An arginine projects from a helix of the HDIG domain protein of the Bacillus cereus group, among aromatic, methionine and acidic side chains. It marks the site approached by the 116-residue nanobody varied here. All structures and outcomes are model predictions, so experiments might show different effects on binding.

Target sequence: MSFKYSLNWLEMKGIQDKQALLHLLKDHDQKSYEYSLYVAMLNDALGMELGMEEEERYAVFLCGLFHDIGKLGMDKSFIHYPDSYSKDMIDEMKKHVTGGVDLLSFIEADPILIDAVRHHHTNYDGSGYPGGKVRKGIPLHARMTRISDSADAYMTNRSYKAGGPIMGLKSDLSQFEGSWYDPYILDHYFSMHERITGEAERRGVDNLDKEVYMRMIFDLYAKDSFERFLKEWMD

Starting nanobody: QVQLQESGGGLVQPGGSLRLSCAASGDIYKILLLGWYRQSPGKQRELVATILVSGSGDHVYSVKGRFTISRENAKNAWYLQMNSLKPEDTGVYYCHAKGFFGSESWGQGTQVTVSS

The two are predicted to dock like this:
Amino acid sequence: MSFKYSLNWLEMKGIQDKQALLHLLKDHDQKSYEYSLYVAMLNDALGMELGMEEEERYAVFLCGLFHDIGKLGMDKSFIHYPDSYSKDMIDEMKKHVTGGVDLLSFIEADPILIDAVRHHHTNYDGSGYPGGKVRKGIPLHARMTRISDSADAYMTNRSYKAGGPIMGLKSDLSQFEGSWYDPYILDHYFSMHERITGEAERRGVDNLDKEVYMRMIFDLYAKDSFERFLKEWMD
Amino acid sequence: QVQLQESGGGLVQPGGSLRLSCAASGDIYKILLLGWYRQSPGKQRELVATILVSGSGDHVYSVKGRFTISRENAKNAWYLQMNSLKPEDTGVYYCHAKGFFGSESWGQGTQVTVSS
């Protein structure tokens, strides 16, 4: 596996801002772009449950949106490999974190965004990657993104694995409360989740899949951030 | 599955108005973006207007200032108000719904004919 986009290549092409990087990600791997948008919406909804104001909610929306930007440096066939990763492949996948930090640093992105990307695989107990931070020493937006990324991954259909049922999400995430996930933030995530499933029930939804779940997120939480994103980022 | 049904087409004189309606049923919560497309004789289908399911974020192409797209949430319905109609607006108009995951649904189309 090789890193597809180098920093030298980006400099030669005059890539200087987040919009250009995001368009490159969409062109490189449409699915990674789509998953990043879902994590952005989950982060915004979680930010509202935590009492964040509009500008901070949009900042954490962007943290979700860019968390996997380092996949620009990875072969599409590797990203979507149709079987379990070997240990060597897992180690290679970890480079999406350092690659993402390098890309965002090159364009001089906001340090809060860079720190969220750096630590979105750092577990609350200090396991995960990179090492060196634990618990509340991990940036808040990274701790939020860690949960939202896991929730998105749980719900996502893949070529080798069907996504998990929405009603099992709380049980799935609870397995790692206090280890992978900040318990305080996870509790708010569960409050958000219960509000979403309750709204779907109130509307008489018969089959609550990921698409309907994300529509409830849009309706209850992420409408303003999503509309702002569309105006700013989708010419 | 989302089902879309257009109505409101017909014959109208140049300078006249029509209001097209699109009613959605089925898996309506899978709709994120609704668009109106049109197909003139011998041409490819083209985008006319879009709107988010929220009723905001509207954008009207090529016919800006003459057409307006809107949403009535209570009825799961979308509208294309077409004013100052010209013969070049003649065609079949289709309602189109797009979801988060790239899912798409099309209506059967409604004929609009602008002729003196």
């Amino acid at each position: 596996m090789s890193f597809k986009y180098s920093l030298n290549w980006l400099e030669m092409k005059g890539i200087q801002d987040k919009q250009a990087l995001l368009h490159l990600l969409k062109d490189h791997d449409q699915k990674s772009y789509e998953y990043s948008l879902y994590v952005a919406m989950l982060n915004d909804a979680l930010g509202m449950e935590l009492g964040m104001e509009e500008e901070e909610r949009y900042a954490v929306f962007l943290c979700g949106l860019f968390h996997d930007i380092g996949k620009l440096g990875m072969d599409k066939s590797f990203i979507h490999y149709p079987d379990s990763y070997s240990k060597d492949m897992i180690d290679e996948m970890k480079k999406h974190v350092t690659g993402g930090v390098d890309l965002l640093s090159f364009i001089e992105a906001d340090p809060i965004l860079i720190d969220a990307v750096r630590h979105h695989h750092t577990n609350y107990d200090g396991s995960g990657y990179p090492g060196g931070k634990v618990r509340k020493g991990i940036p808040l937006h990274a701790r939020m993104t860690r949960i939202s990324d896991s929730a998105d991954a749980y719900m996502t259909n893949r070529s080798y694995k069907a996504g998990g049922p929405i009603m099992g999400l709380k049980s799935d995430l609870s397995q790692f409360e206090g280890s992978w996930y900040d318990p305080y933030i996870l509790d708010h995530y569960f409050s958000m989740h219960e509000r979403i499933t309750g709204e779907a029930e109130r509307r008489g939804v018969d089959n609550l899949d990921k698409e309907v779940y994300m529509r409830m997120i849009f309706d209850l939480y992420a409408k303003d951030s999503f509309e702002r994103f569309l105006k700013e980022w989708m010419d | 599955q989302v089902q879309l049904q257009e109505s409101g087409g017909g014959l109208v004189q140049p300078g006249g108005s029509l209001r097209l309606s699109c009613a959605a049923s089925g898996d309506i919560y899978k709709i994120l973006l609704l668009g109106w497309y049109r197909q003139s004789p011998g041409k490819q289908r083209e985008l006319v207007a879009t709107i988010l399911v929220s009723g905001s974020g509207d954008h009207v192409y090529s016919v800006k200032g003459r057409f307006t797209i809107s949403r009535e949430n209570a009825k799961n319905a979308w509208y294309l108000q077409m004013n100052s109609l010209k013969p070049e607006d003649t065609g079949v108009y289709y309602c189109h719904a797009k979801g988060f995951f790239g899912s798409e649904s099309w209506g059967q189309g409604t004929q609009v004919t602008v002729s003196s």

Numbering is sequential along each chain and follows no antibody scheme. The arginine is target R215, and all three binder loops initially touch it. CDR1 also reaches target R203 to V212, CDR2 lies along target F218 to L230, and CDR3 meets target Y38, M41 and the helix around E211. Each mutant is made from, and compared with, the best design so far, called the current lead.

## Y29L

Swapping the CDR1 tyrosine for leucine is expected to reduce affinity. In the starting design, binder Y29 rests against target R203, V205, V212, R215 and M216. The mutant cannot be placed reliably on the target, so its contacts are unknown. Leucine may lack something that tyrosine offers this mixed surface, such as length or a polar tip. The starting design remains the current lead.

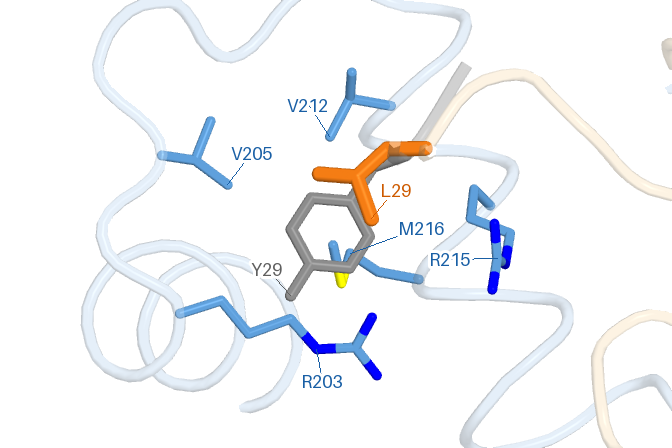
Y29L with target R203, V205, V212, R215 and M216, showing the old side chain in gray, the new one in orange and target residues in blue. Here and below, any dashes link polar atoms that lie close in one sampled model; the description keeps to bonds found in a majority of the models.

## I28T

The predicted effect of I28T, also in CDR1, is strongly negative. Binder I28 engages the target only through a backbone hydrogen bond to R215, which threonine could in principle retain, yet no dependable binding mode emerges for the mutant. The contacts do not explain this loss, although isoleucine might help shape the loop. The swap is dropped.

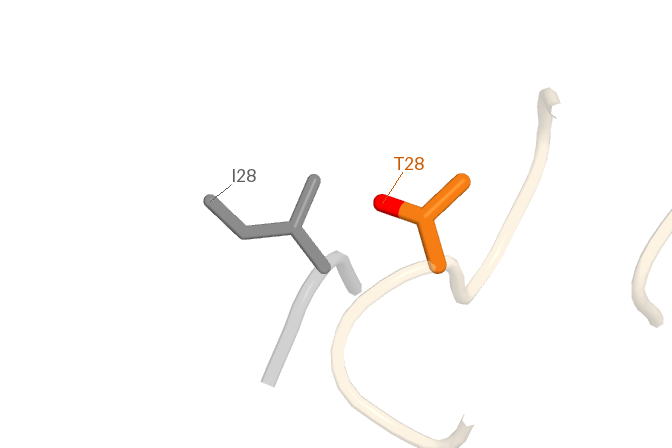
I28T, with no target residue near enough to be drawn.

## K30R

Arginine in place of the CDR1 lysine is expected to enhance affinity. Binder K30 forms a salt bridge with target D209 and lies against E211 and V212. R30 keeps these contacts and adds a salt bridge to E211, probably because its broad guanidinium group can serve two carboxylates at once. Binder Y29 loses contact with target V212, and binder F100 its backbone hydrogen bond to target E211, but the mutant still becomes the current lead.

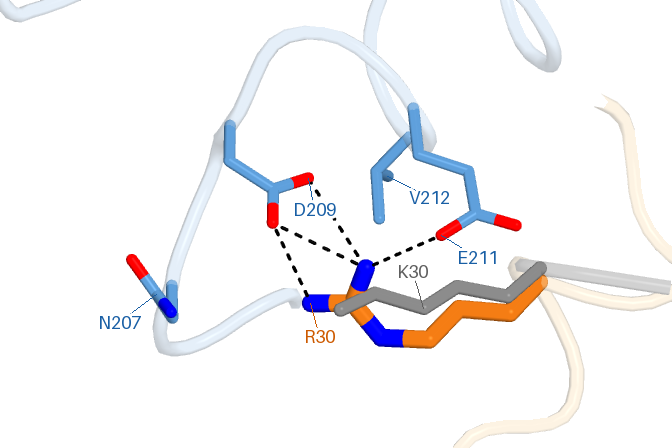
K30R with target N207, D209, E211 and V212.

## Y29F

For Y29F, the prediction is a large drop in affinity. In the current lead, binder Y29 touches target R203, V205, R215 and M216, whereas the mutant's position on the target is uncertain. Phenylalanine preserves the ring and removes only the hydroxyl. Leucine also lacks that group, so both results suggest that a polar tip matters near the two target arginines, although no specific hydrogen bond is seen. Y29 stays.

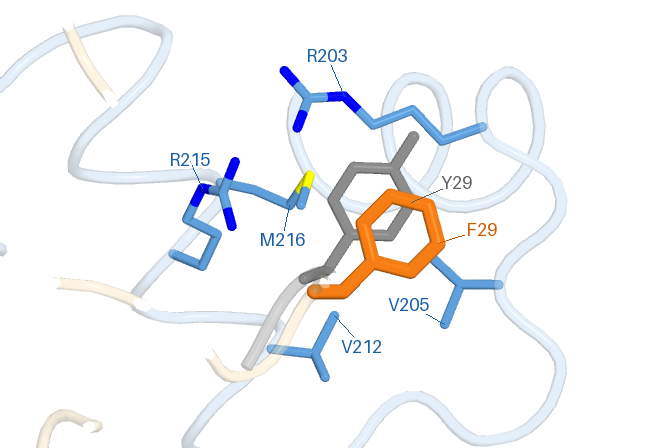
Y29F with target R203, V205, V212, R215 and M216.

## S56F

In CDR2, S56F has a positive predicted effect. Binder S56 makes a hydrogen bond to target E227, while F56 gives this up and lies against both E227 and L230. Covering the leucine and the aliphatic part of the glutamate is plausibly worth more than a serine hydrogen bond for which water can compete. The swap joins K30R in the current lead.

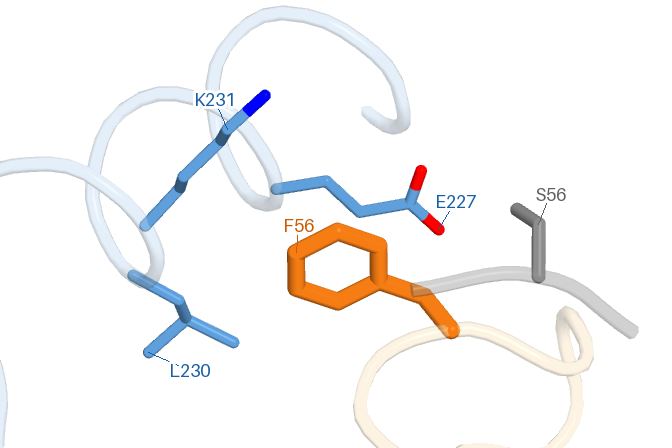
S56F with target E227, L230 and K231.

## F101R

The CDR3 swap F101R is expected to reduce affinity sharply. Binder F101 sits against target Y38, K210 and E211, and the arginine mutant yields no trustworthy complex. Although a glutamate is nearby, the ring of Y38 and the aliphatic parts of K210 and E211 may prefer a nonpolar partner, and K210 could repel a positive charge. The current lead is unchanged.

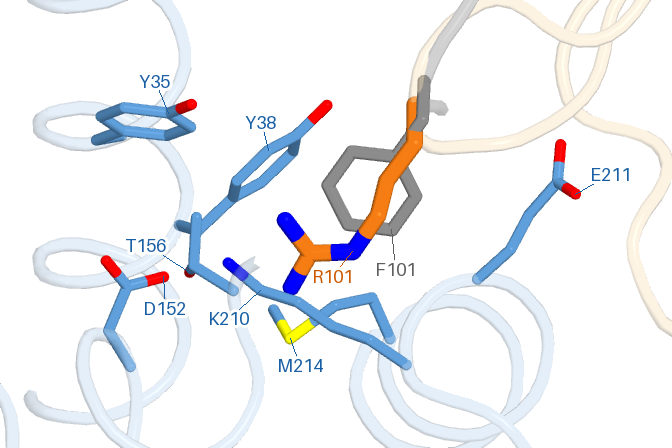
F101R laid onto the earlier design's pose, with target residues including Y38, K210, E211 and M214.

## S103L

A strongly negative effect is predicted for S103L in CDR3. The hydroxyl of binder S103 can donate a hydrogen bond to target E211, but leucine has no such group and makes no lasting contact. Binder R30 also loses its salt bridge to E211, and binder F100 its backbone hydrogen bond to target Y38. New contacts, from the binder I28 backbone to target R215 and from binder F101 to target E34, do not compensate. Serine appears to support the polar network around E211, and it is retained.

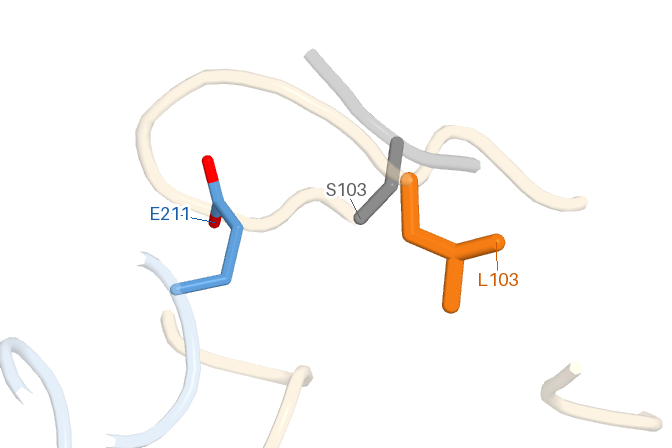
S103L with target E211.

## V53L

Lengthening the CDR2 valine to leucine is expected to reduce affinity greatly. Binder V53 nestles against target R215, and with leucine the model finds no convincing arrangement of the two proteins. Both side chains are hydrophobic, which suggests that this spot needs the compact, beta-branched shape of valine as well as its nonpolar character. The swap is not carried forward.

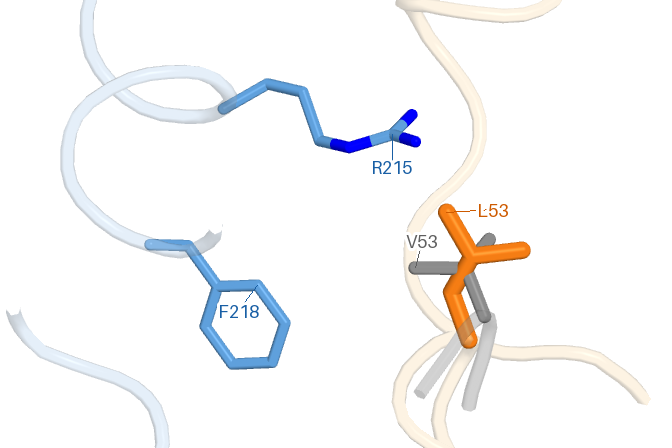
V53L with target R215 and F218.

## F101M

With methionine at position 101 of CDR3, the predicted effect is positive. Like the phenylalanine, binder M101 touches target Y38, K210 and E211, and it adds a backbone hydrogen bond to E211. Binder G102 and S103 gain backbone hydrogen bonds to the same glutamate, while binder Y29 loses contact with target R215 and binder F100 no longer leans on target Y38. A flexible, uncharged side chain may preserve the nonpolar fit while letting the loop close around E211. This mutant, carrying K30R, S56F and F101M, becomes the current lead.

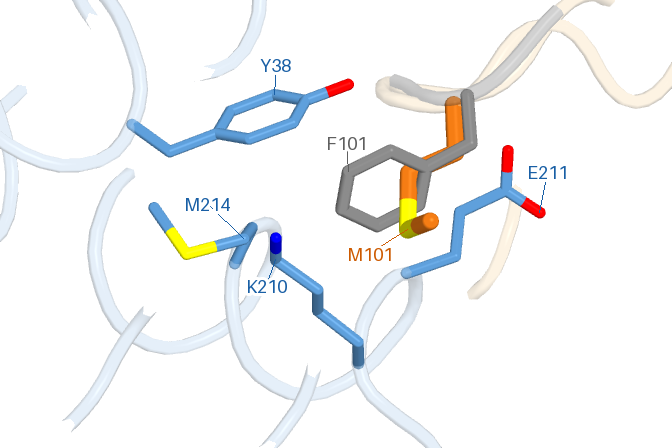
F101M with target Y38, K210, E211 and M214.

## F100V

F100V, in CDR3, is expected to reduce affinity by a wide margin. In the current lead, binder F100 fits among target M41, M214, R215, F218 and F226, with backbone hydrogen bonds to Y38 and E211. V100 keeps only the contacts with M214 and R215 and the bond to E211. Valine seems too short to fill this largely hydrophobic pocket, and phenylalanine stays.

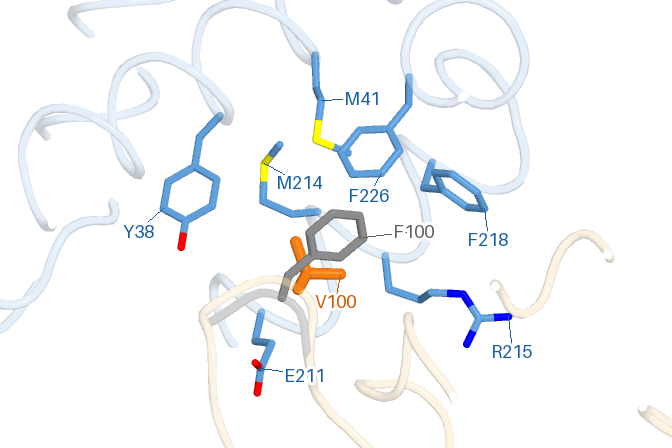
F100V with target Y38, M41, E211, M214, R215, F218 and F226.

## F100Y

The predicted effect of tyrosine at the same position is strongly negative. Binder F100 occupies a pocket lined by target methionines and phenylalanines, but the Y100 mutant has no well-defined placement. The added hydroxyl may crowd the pocket or be buried without a partner, so an aromatic ring alone appears insufficient. The swap is discarded.

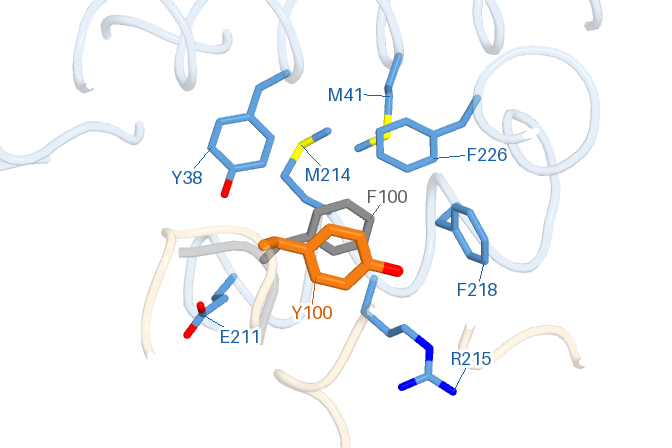
F100Y with target Y38, M41, E211, M214, R215, F218 and F226.

## F56S

Restoring the original CDR2 serine is expected to reduce affinity. Binder S56 recovers the hydrogen bond to target E227 but gives up the packing of F56 against E227 and L230. Elsewhere, the binder I28 backbone bonds to target R215 and binder L52 touches E227, while binder G102 loses its backbone bond to target E211. The reversal indicates that the ring remains useful alongside M101, and F56 is kept.

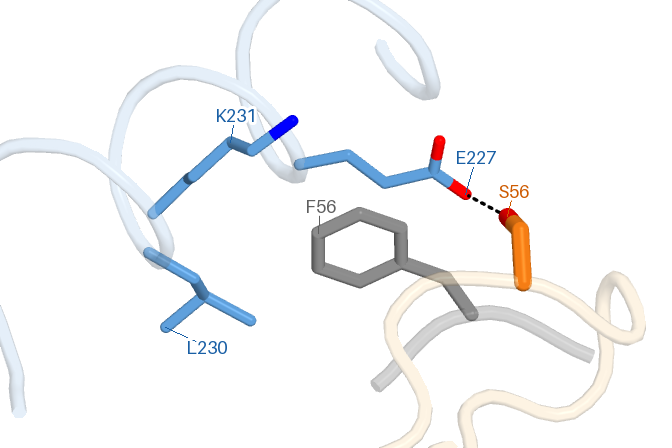
F56S with target E227, L230 and K231.

## F100D

Aspartate at position 100 of CDR3 has a large negative predicted effect. The pocket contacts of binder F100 give way to a complex too uncertain to interpret. A short, charged side chain would be costly to strip of water among target M41, M214, F218 and F226. Together with the valine and tyrosine mutants, this points to a need for both the size and the nonpolar surface of phenylalanine, which remains in place.

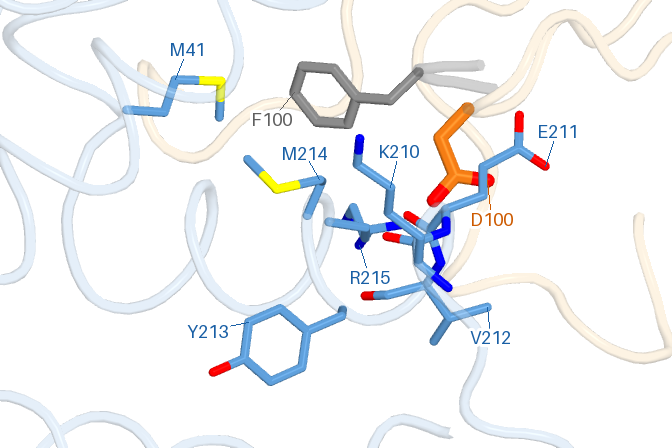
F100D laid onto the earlier design's pose, with target residues including M41, E211, M214 and R215.

## R30T

The CDR1 swap R30T is expected to reduce affinity substantially. Binder R30 forms salt bridges with target D209 and E211 and also touches V212, whereas T30 merely rests against E211. Binder I28 and Y29 gain contacts with target R215, and binder L32 moves from target F218 to F226. Binder F56 and F100 lose target L230 and F226, respectively. Threonine offers neither the reach nor the charge of lysine or arginine, which probably accounts for the decline. R30 is retained.

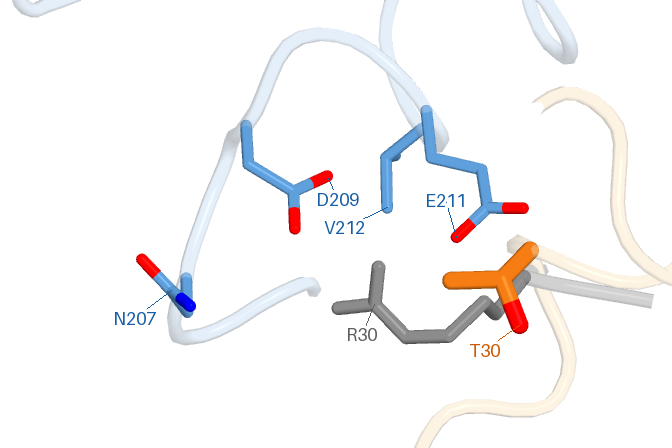
R30T with target N207, D209, E211 and V212.

## F56N

For F56N in CDR2, the predicted effect is negative. Binder F56 covers target E227 and L230, but N56 holds no consistent contact. Binder Y29 and V53 regain target R215 and F218, respectively, while binder R30 packing and the binder F100 backbone bond at target E211 are lost. Binder framework residue R71 also comes near the like charge of target R215. As with serine, a small polar residue seems a poor substitute for the ring, and the current lead stands.

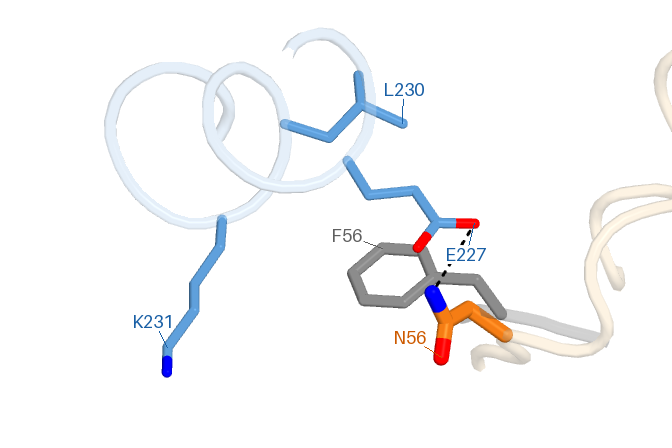
F56N with target E227, L230 and K231.

## V53D

Affinity is expected to fall steeply with V53D in CDR2. Binder V53 lies against target R215, and although aspartate might in principle pair with that arginine, the mutant finds no reliable docking position. Valine may be touching the nonpolar portion of R215, close to target F218, where a carboxylate would fit poorly. Since leucine also fares badly, both shape and hydrophobicity appear to matter. V53 stays.

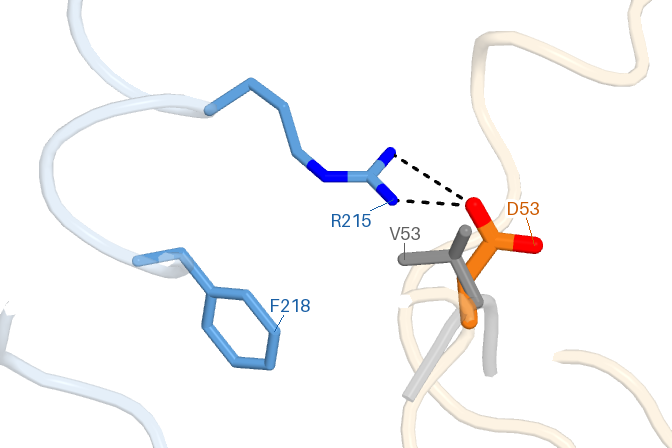
V53D with target R215 and F218.

## M101N

Replacing the CDR3 methionine with asparagine has a strongly negative predicted effect. Binder N101 keeps the packing and backbone hydrogen bond at target E211 but loses the contacts that M101 makes with Y38 and K210. The backbones of binder F100, G102 and S103 all let go of E211, outweighing new packing of binder V53 on target F218 and binder F100 on target Y38. With the arginine result, this suggests that the position needs a long, nonpolar side chain. The swap is dropped.

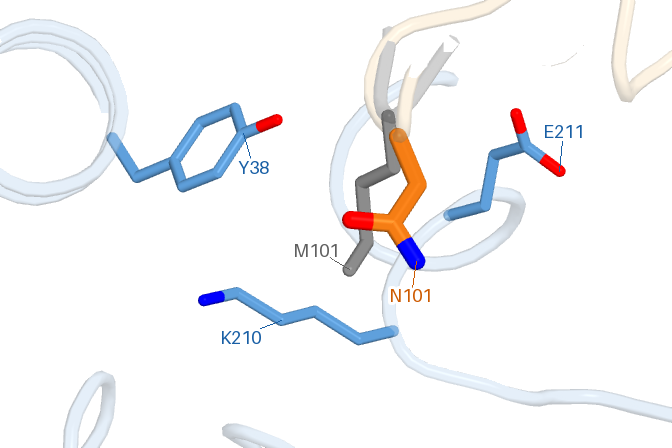
M101N with target Y38, K210 and E211.

## Final design and target preferences

The best design overall carries K30R, S56F and F101M. Its interface is modelled with confidence, and its predicted binding is far better than that of the starting nanobody.

Final nanobody: QVQLQESGGGLVQPGGSLRLSCAASGDIYRILLLGWYRQSPGKQRELVATILVSGFGDHVYSVKGRFTISRENAKNAWYLQMNSLKPEDTGVYYCHAKGFMGSESWGQGTQVTVSS

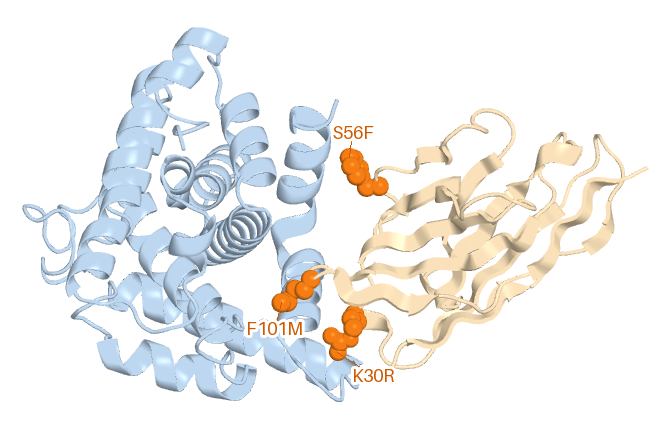
The final complex, with the target in pale blue, the binder in pale orange and side chains that differ from the start as orange spheres.

The predictions favor a binder that surrounds target E211 with polar partners and fills the neighboring hydrophobic pocket. Arginine at binder position 30 bridges target D209 and E211, while the S103 side chain and the backbone of binder residues 100 to 103 form hydrogen bonds to E211. Phenylalanine is preferred at binder position 100, among target M41, M214, R215, F218 and F226. Flexible, nonpolar methionine suits position 101, against target Y38 and K210.

Beyond CDR3, the predictions favor tyrosine at binder position 29, against target R203, V205 and M216, compact valine at 53 against target R215, and phenylalanine at 56 over target E227 and L230. Binder I28 is also worth keeping, though its role is unexplained. Binder I31, L32 and S54 contribute contacts but are untested.

The predictions argue against charged or polar side chains at binder positions 53, 100 and 101, even where an opposite charge lies nearby. They also disfavor small polar residues at 56, a short neutral residue at 30 and leucine at 103. Even the conservative swaps Y29F, V53L and F100Y carry large predicted penalties, so those positions appear to need a close match in shape and polarity.